Designing a minibinder against a short chain dehydrogenase

The binder covers a surface of an Actinomycetes short chain dehydrogenase formed by an exposed strand, a neighbouring helix and the loops around them. The structures and outcomes below come from computer prediction, so real binding may differ.

Target sequence: MTATVSSDRPVALVTGATRGLGHAIAVELAKTHHVIVGGRSAEAVGRVVDELGDASPFVADLTNEDEAAQALSDVLATVGRLNILVNNAGVGKKATLDHTTRNDWRWVLETNVIAVADVTRMCLPKLRESFGTVVVINSGAGVRVYPSDAAYTVSKWALRSFTDCLREAERGRVRVVAIHPGRIDTDMQVAMQAQAGKTYNPDDHMRASDVAKTVRLAVDMPASTNVDELHIRTTEAKKTNPSI

Starting binder: MLIVDVYKLNGNIDESKEKTIEELKKYFPDSTVAELKEILETLLELYKKYFPGSNVSLYVKLSKS

Predicted structure:
Amino acid sequence: MTATVSSDRPVALVTGATRGLGHAIAVELAKTHHVIVGGRSAEAVGRVVDELGDASPFVADLTNEDEAAQALSDVLATVGRLNILVNNAGVGKKATLDHTTRNDWRWVLETNVIAVADVTRMCLPKLRESFGTVVVINSGAGVRVYPSDAAYTVSKWALRSFTDCLREAERGRVRVVAIHPGRIDTDMQVAMQAQAGKTYNPDDHMRASDVAKTVRLAVDMPASTNVDELHIRTTEAKKTNPSI
Amino acid sequence: MLIVDVYKLNGNIDESKEKTIEELKKYFPDSTVAELKEILETLLELYKKYFPGSNVSLYVKLSKS
């Protein structure tokens, strides 16, 4: 296949890249990579592509199998290589088991597990050609149980198992990394602390940019070395919640 | 399973580094001590590069690709 190359840089695809952690990851990788910016909204994706410059859009609802497969096939045809896939897109439902409907389960599992598996499967040929890296953004909910976030918890444990299976299956061909971030600052979290009359201390919470730099660290390790799992915490959180 | 506490290793404790290298041999059985030392030093260099002055702890599980 003759690649349509608009950039000499290595290529990274980031799902859920229009806001939050996914956006921070896209910004970080854009320092060195052509970034394929994934998202559901053409407008939001377009804004990030314009922001980054050396980037291209991947617009799809990942829960729509045919739409996602076609969009992904089209974007992969425009590049001669794929060096990094970051599976960041995900959803949650704040509900206990007895309030989680079958549709809630399907939505959460489809987004957080099935779509991740399918996107990864379609990217594997180009990743193998580059001895590339799959990064899977997991959660503390992938190593601990949170009954108030039951479907989310189950999906992240399933995603951890998927990631481990992928790592063993692709050993020697593709590096596979699980990142488990701790609590990340959000605009809502900062606002909630201020409304409660509390002094907000940013040193107690990680920034999305800090988590994004863990992706850089994992991919910058020598090719012979796989970062299987990376857990990131603030030093304050370390005192009360040791790693796995 | 080896989980490397990168924040503690950045504290420049040589005995901690030697124990970590010993544990790494279980996951890199064909690697020399010199090669494992290089891996650990690279990890520390990247940590310093990306988290200068941060109060961030990283716990990392490594294996051979």

The binder's strand, residues 56 to 64, pairs with the target's strand through backbone hydrogen bonds, while its third helix lies against the target's helix. Each candidate makes replacements in the best design so far and is compared with it.

Candidate 1. What does T42S+Y59W do to the starting binder? Result: Predicted affinity is about the same, and neither replacement is kept. Ser42 touches the target's Pro222, as threonine does. At strand position 59, tyrosine rests against the target's Lys238, and the larger tryptophan also reaches His231, Arg233 and Pro242, without evident benefit.

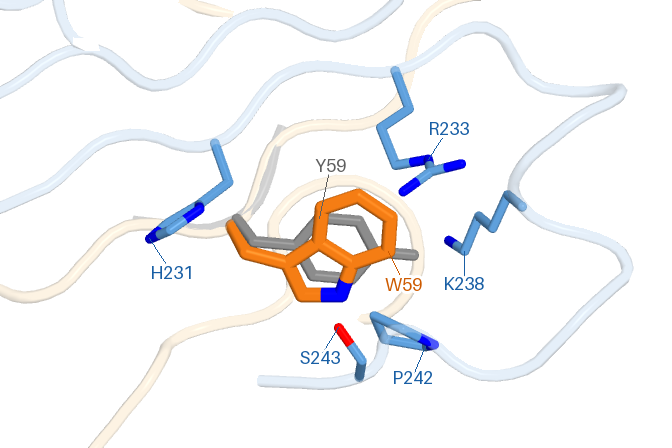
Y59W beside His231, Arg233, Lys238 and Pro242, with the old side chain gray, the new one orange and target residues blue. In every panel, a dashed line is a polar contact in that particular model; the description keeps to bonds found in a majority of the models.

Candidate 2. What about T42S+K61R? Result: The modelled interaction gets stronger, and both replacements are carried forward. Ser42 adds contact with the target's Met221. On the strand, Lys61 lies against the target's Asp228 and Glu229, whereas arginine forms salt bridges with them, despite the like charges of Arg160 and Arg167 nearby. Those bridges probably explain the gain, though K61R is not tested alone.

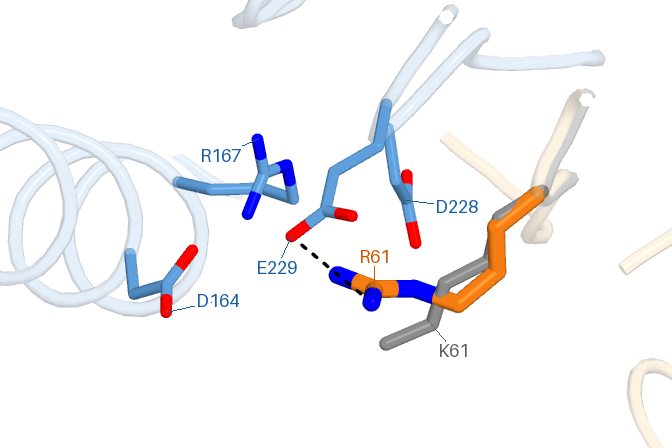
K61R with target residues Asp164, Arg167, Asp228 and Glu229.

Candidate 3. How does Y7N+Y50K+L58A fare? Result: Predicted affinity decreases sharply, and the binder cannot be placed reliably. Before replacement, Tyr7 touches the target's Thr235, Leu58 covers Ile232, and Tyr50 lies against Arg216 and Leu217 while hydrogen bonding to Asp220. Losing so much nonpolar surface could be responsible, but no single replacement can be blamed.

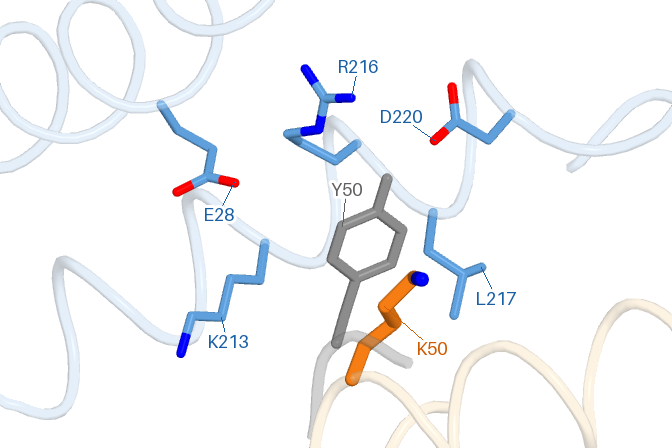
Y50K laid onto the earlier design's pose, near the target's Lys213, Arg216, Leu217 and Asp220.

Candidate 4. What follows from Y7Q+Y47L+F51Q? Result: The modelled interaction gets much weaker. Leu47 meets the target's Leu217 more fully than tyrosine does, but Gln7 loses Thr235. In a binder loop, Phe51 covers the target's Asp210, Lys213 and Thr214, whereas glutamine only grazes Lys213. That patch may need a broad, nonpolar ring.

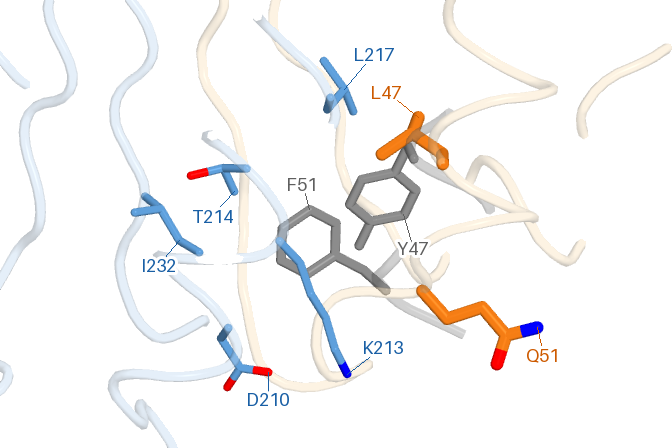
F51Q+Y47L near the target's Asp210, Lys213, Thr214 and Leu217.

Candidate 5. Does I3M+Y50F make a difference? Result: Predicted affinity hardly moves, so neither is kept. Met3 reaches the target's His231, where isoleucine has no lasting contact. Phe50 gives up the hydrogen bond to the target's Asp220 but lies against Lys213, Arg216 and Leu217, suggesting that the ring matters more than the hydroxyl.

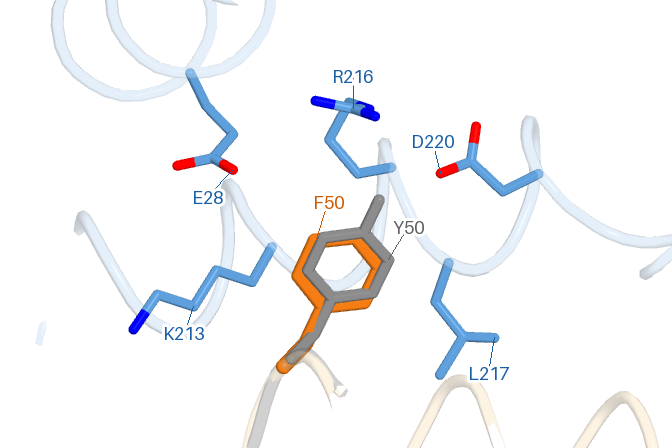
Y50F among the target's Lys213, Arg216, Leu217 and Asp220.

Candidate 6. What is the effect of L46A+S57A? Result: The modelled interaction gets weaker. From the binder's helix, Leu46 spans the target's Leu217, Asp220 and Met221, while alanine reaches only Leu217. Ala57 keeps its backbone bond to the target's Arg233 but trades serine's hydrogen bond with Thr235 for contact with Lys238. Either loss could contribute.

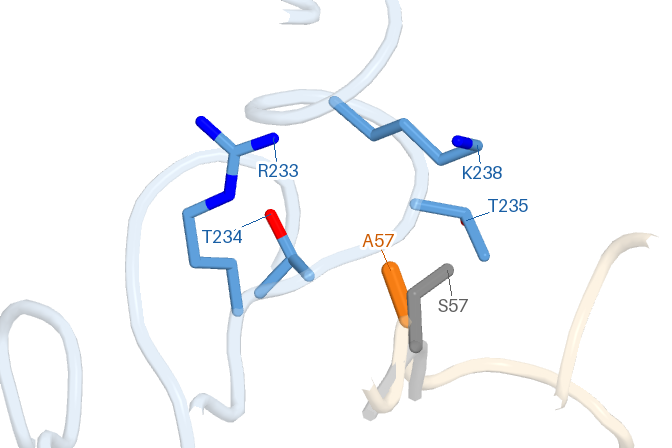
S57A beside the target's Arg233, Thr235 and Lys238.

Candidate 7. And F28Q+L46A? Result: Predicted affinity decreases. Gln28 loses only phenylalanine's faint contact with the target's Thr225, while Ala46 again leaves Asp220 and Met221. Since both candidates containing L46A fall back, leucine's reach across this partly hydrophobic patch probably matters.

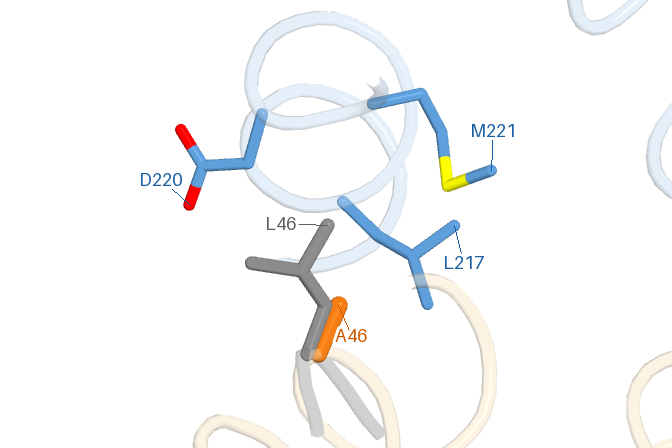
L46A facing the target's Leu217, Asp220 and Met221.

Candidate 8. What comes of I3Y+S57V+Y59W? Result: Predicted affinity increases, and all three are carried forward. Unlike isoleucine, Tyr3 hydrogen bonds to the target's Arg160 and Glu229 and rests against His231 and Ile244. Val57 replaces serine's hydrogen bond with nonpolar contact against the target's Thr235 and Lys238. Trp59 extends tyrosine's contact with Arg233 to His231, Lys238 and Ile244. Y59W brings no gain in candidate 1, so its partners or the combination may be responsible.

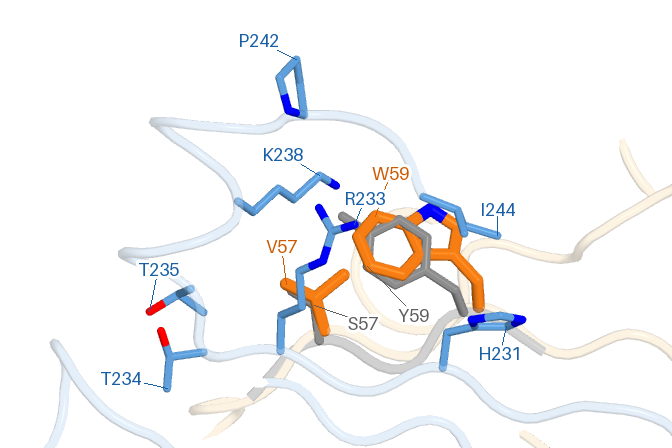
Y59W+S57V near the target's His231, Arg233, Thr235, Lys238 and Ile244.

Candidate 9. How does the binder respond to V57Y+L62R+S65G? Result: A large decrease in predicted affinity follows. Tyr57 leaves the target's Lys238 and hydrogen bonds to Lys239. Arg62 loses leucine's hydrophobic contact with the target's Val227, and Gly65 loses serine's hydrogen bonds to Gly172, Ala223 and Ser224. The end of the binder's strand appears to loosen.

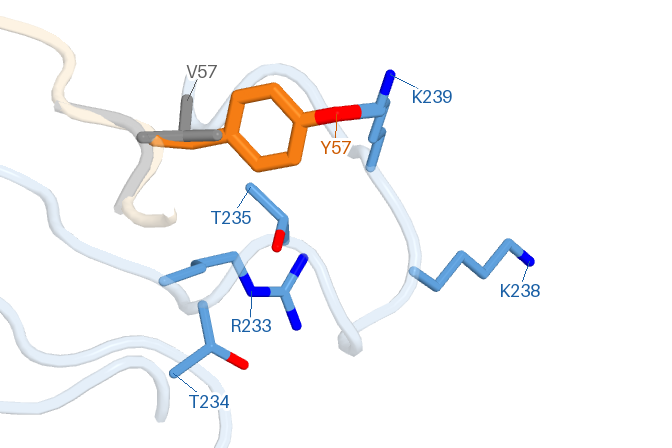
V57Y with the target's Thr234, Thr235, Lys238 and Lys239.

Candidate 10. What happens with A34E+N55G? Result: The modelled interaction is essentially unchanged, and neither is kept. Neither alanine nor glutamate at helix position 34 engages the target. Loop residue Asn55 only brushes the target's Asp210, Thr234 and Thr235, and glycine forms a backbone bond with Thr235, to no clear advantage.

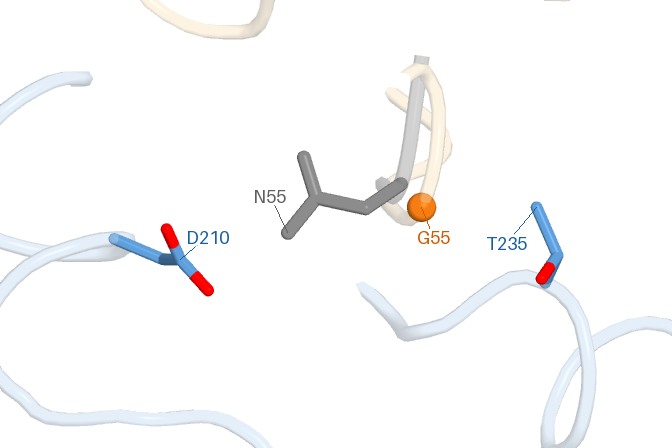
N55G near the target's Asp210 and Thr235.

Candidate 11. Where does V57L+S65N lead? Result: Predicted affinity stays level, so the best design so far stands. Leu57 still touches the target's Thr235 but shifts from Lys238 to Arg233. Asn65 loses serine's side-chain hydrogen bonds yet preserves the backbone bonds to the target's Gly172 and Ser224, which may be the more important ones.

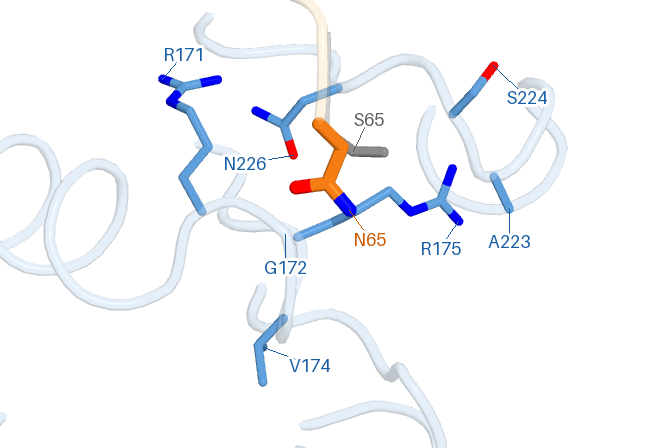
S65N among the target's Gly172, Arg175, Ala223 and Ser224.

Candidate 12. What does V60N+R61Q bring? Result: The modelled interaction gets far weaker, with no dependable placement of the binder. Val60 sits against the target's hydrophobic Val227 and Leu230, a poor setting for asparagine. Neutral glutamine cannot reproduce Arg61's salt bridges to the target's Asp164, Asp228 and Glu229. Either change could unsettle the strand.

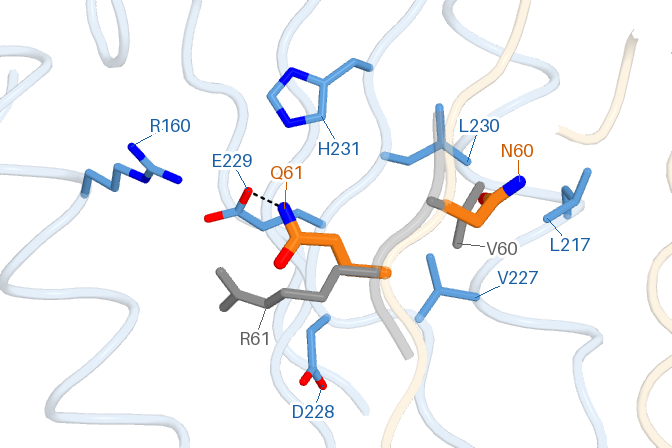
R61Q+V60N near the target's Val227, Asp228, Glu229 and Leu230.

Candidate 13. What about V56N+V57A? Result: There is little change in predicted affinity, and neither is kept. Asn56 retains valine's contacts with the target's Asp210 and Ile232 and adds a hydrogen bond to Asp210. Ala57 loses the target's Thr235 but keeps Lys238 and the backbone bond to Arg233. Both positions seem tolerant.

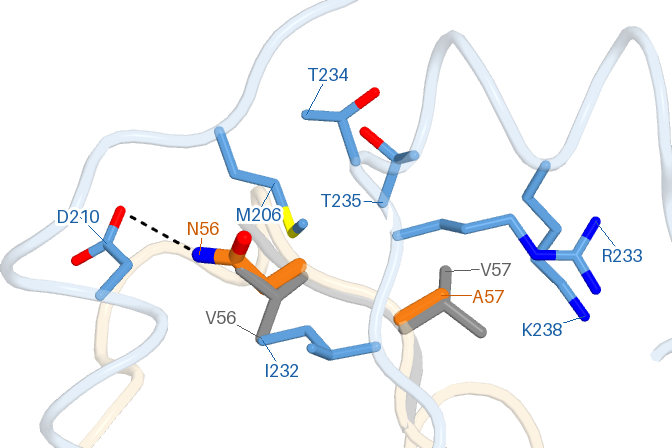
V57A+V56N beside the target's Asp210, Ile232, Arg233, Thr235 and Lys238.

Candidate 14. How does Y3D+V57A compare? Result: Predicted affinity decreases steeply. Ala57 behaves as in candidate 13, which points to position 3. Aspartate loses all of tyrosine's contacts, including the hydrogen bonds to the target's Arg160 and Glu229. It is probably too short, and Glu229 may repel it.

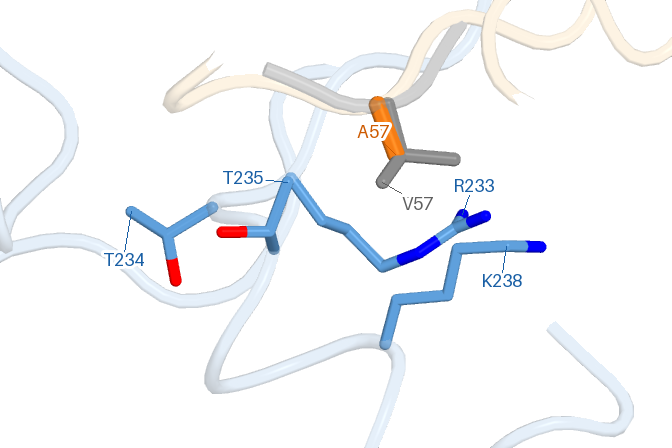
V57A beside the target's Arg233, Thr235 and Lys238.

Candidate 15. What is the outcome of F51H+L62Y? Result: The modelled interaction gets much weaker. His51 hydrogen bonds to the target's Thr214 but loses phenylalanine's contact with Ile232. Tyr62 merely skims the target's Val227, where leucine sits snugly. Both replacements put a more polar ring at a hydrophobic contact, a plausible cause.

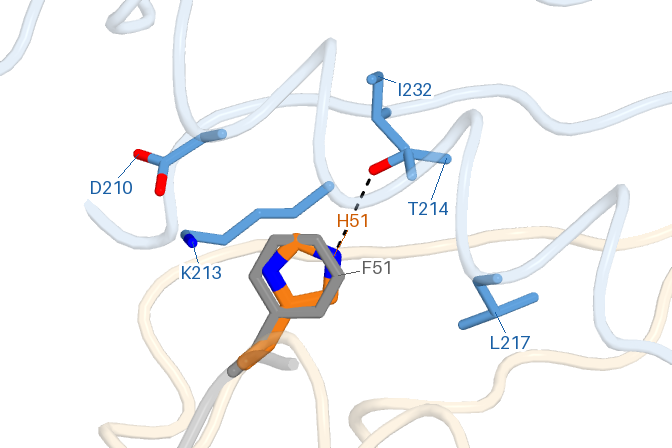
F51H near the target's Asp210, Lys213, Thr214 and Ile232.

Candidate 16. What results from D5Y+V60Y+L62H? Result: Predicted affinity decreases greatly, and the binder's position becomes uncertain. Tyrosine cannot supply Asp5's salt bridge to the target's Lys238. Rings at 60 and 62 may also fit poorly where valine and leucine meet the target's Val227, though the three effects cannot be separated.

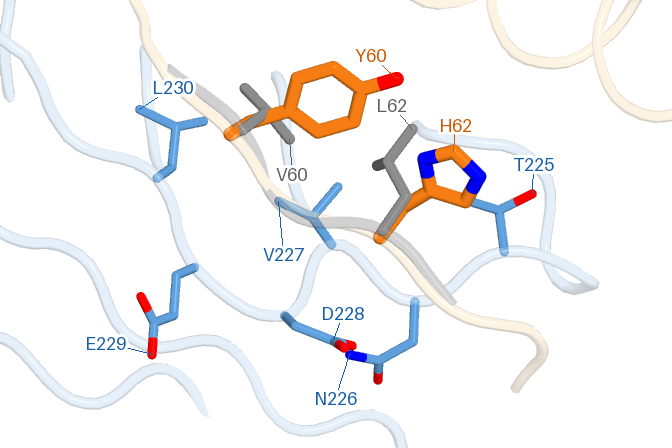
V60Y+L62H near the target's Asn226, Val227, Asp228 and Leu230.

Candidate 17. What does F51D+S65D do? Result: The modelled interaction gets far weaker. Asp51 swaps phenylalanine's broad contact for a backbone bond to the target's Lys213, and puts negative charge near Asp210. Asp65 keeps only the backbone bond to the target's Ser224, losing Gly172, Arg175 and Ala223. Both losses may count.

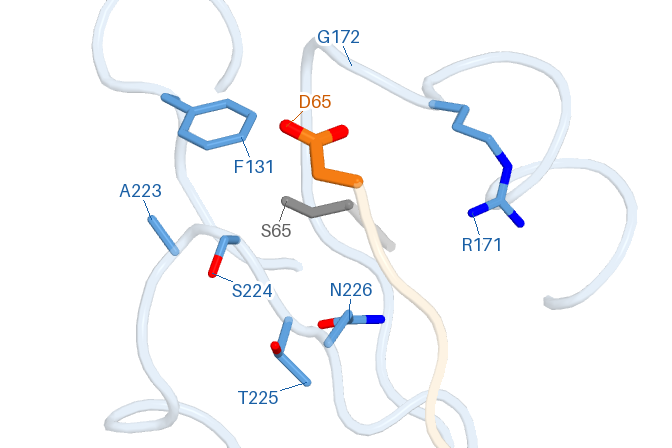
S65D near the target's Gly172, Ala223 and Ser224.

The best design overall is candidate 8, which carries I3Y+T42S+S57V+Y59W+K61R and has higher predicted affinity than the starting binder.

Final binder: MLYVDVYKLNGNIDESKEKTIEELKKYFPDSTVAELKEILESLLELYKKYFPGSNVVLWVRLSKS

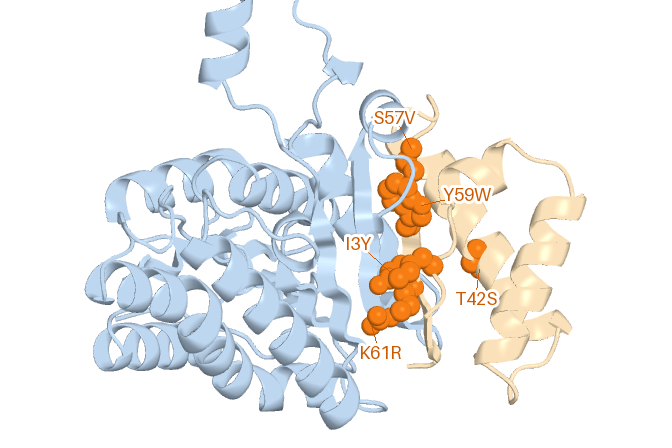
The final complex, with the target pale blue, the binder pale orange and side chains that differ from the start as orange spheres.

For this target, the predictions favor a paired strand with compact hydrophobic side chains, Val60 and Leu62, against the target's Val227, and Arg61 facing the acidic Asp164, Asp228 and Glu229. Along the target's helix, they favor binder Leu46, an aromatic ring at 50 and Phe51. They also favor Tyr3 reaching the target's Arg160 and Glu229, and a small neutral residue at 65 that preserves the backbone bonds. Binder positions 55 to 57 allow some variety, and Trp59 fits without a clear benefit of its own.

The predictions disfavor alanine at 46, aspartate at 3, polar residues at 51, and polar or bulky ones at 60 and 62. Because replacements are always tested in groups, each of these preferences is an inference.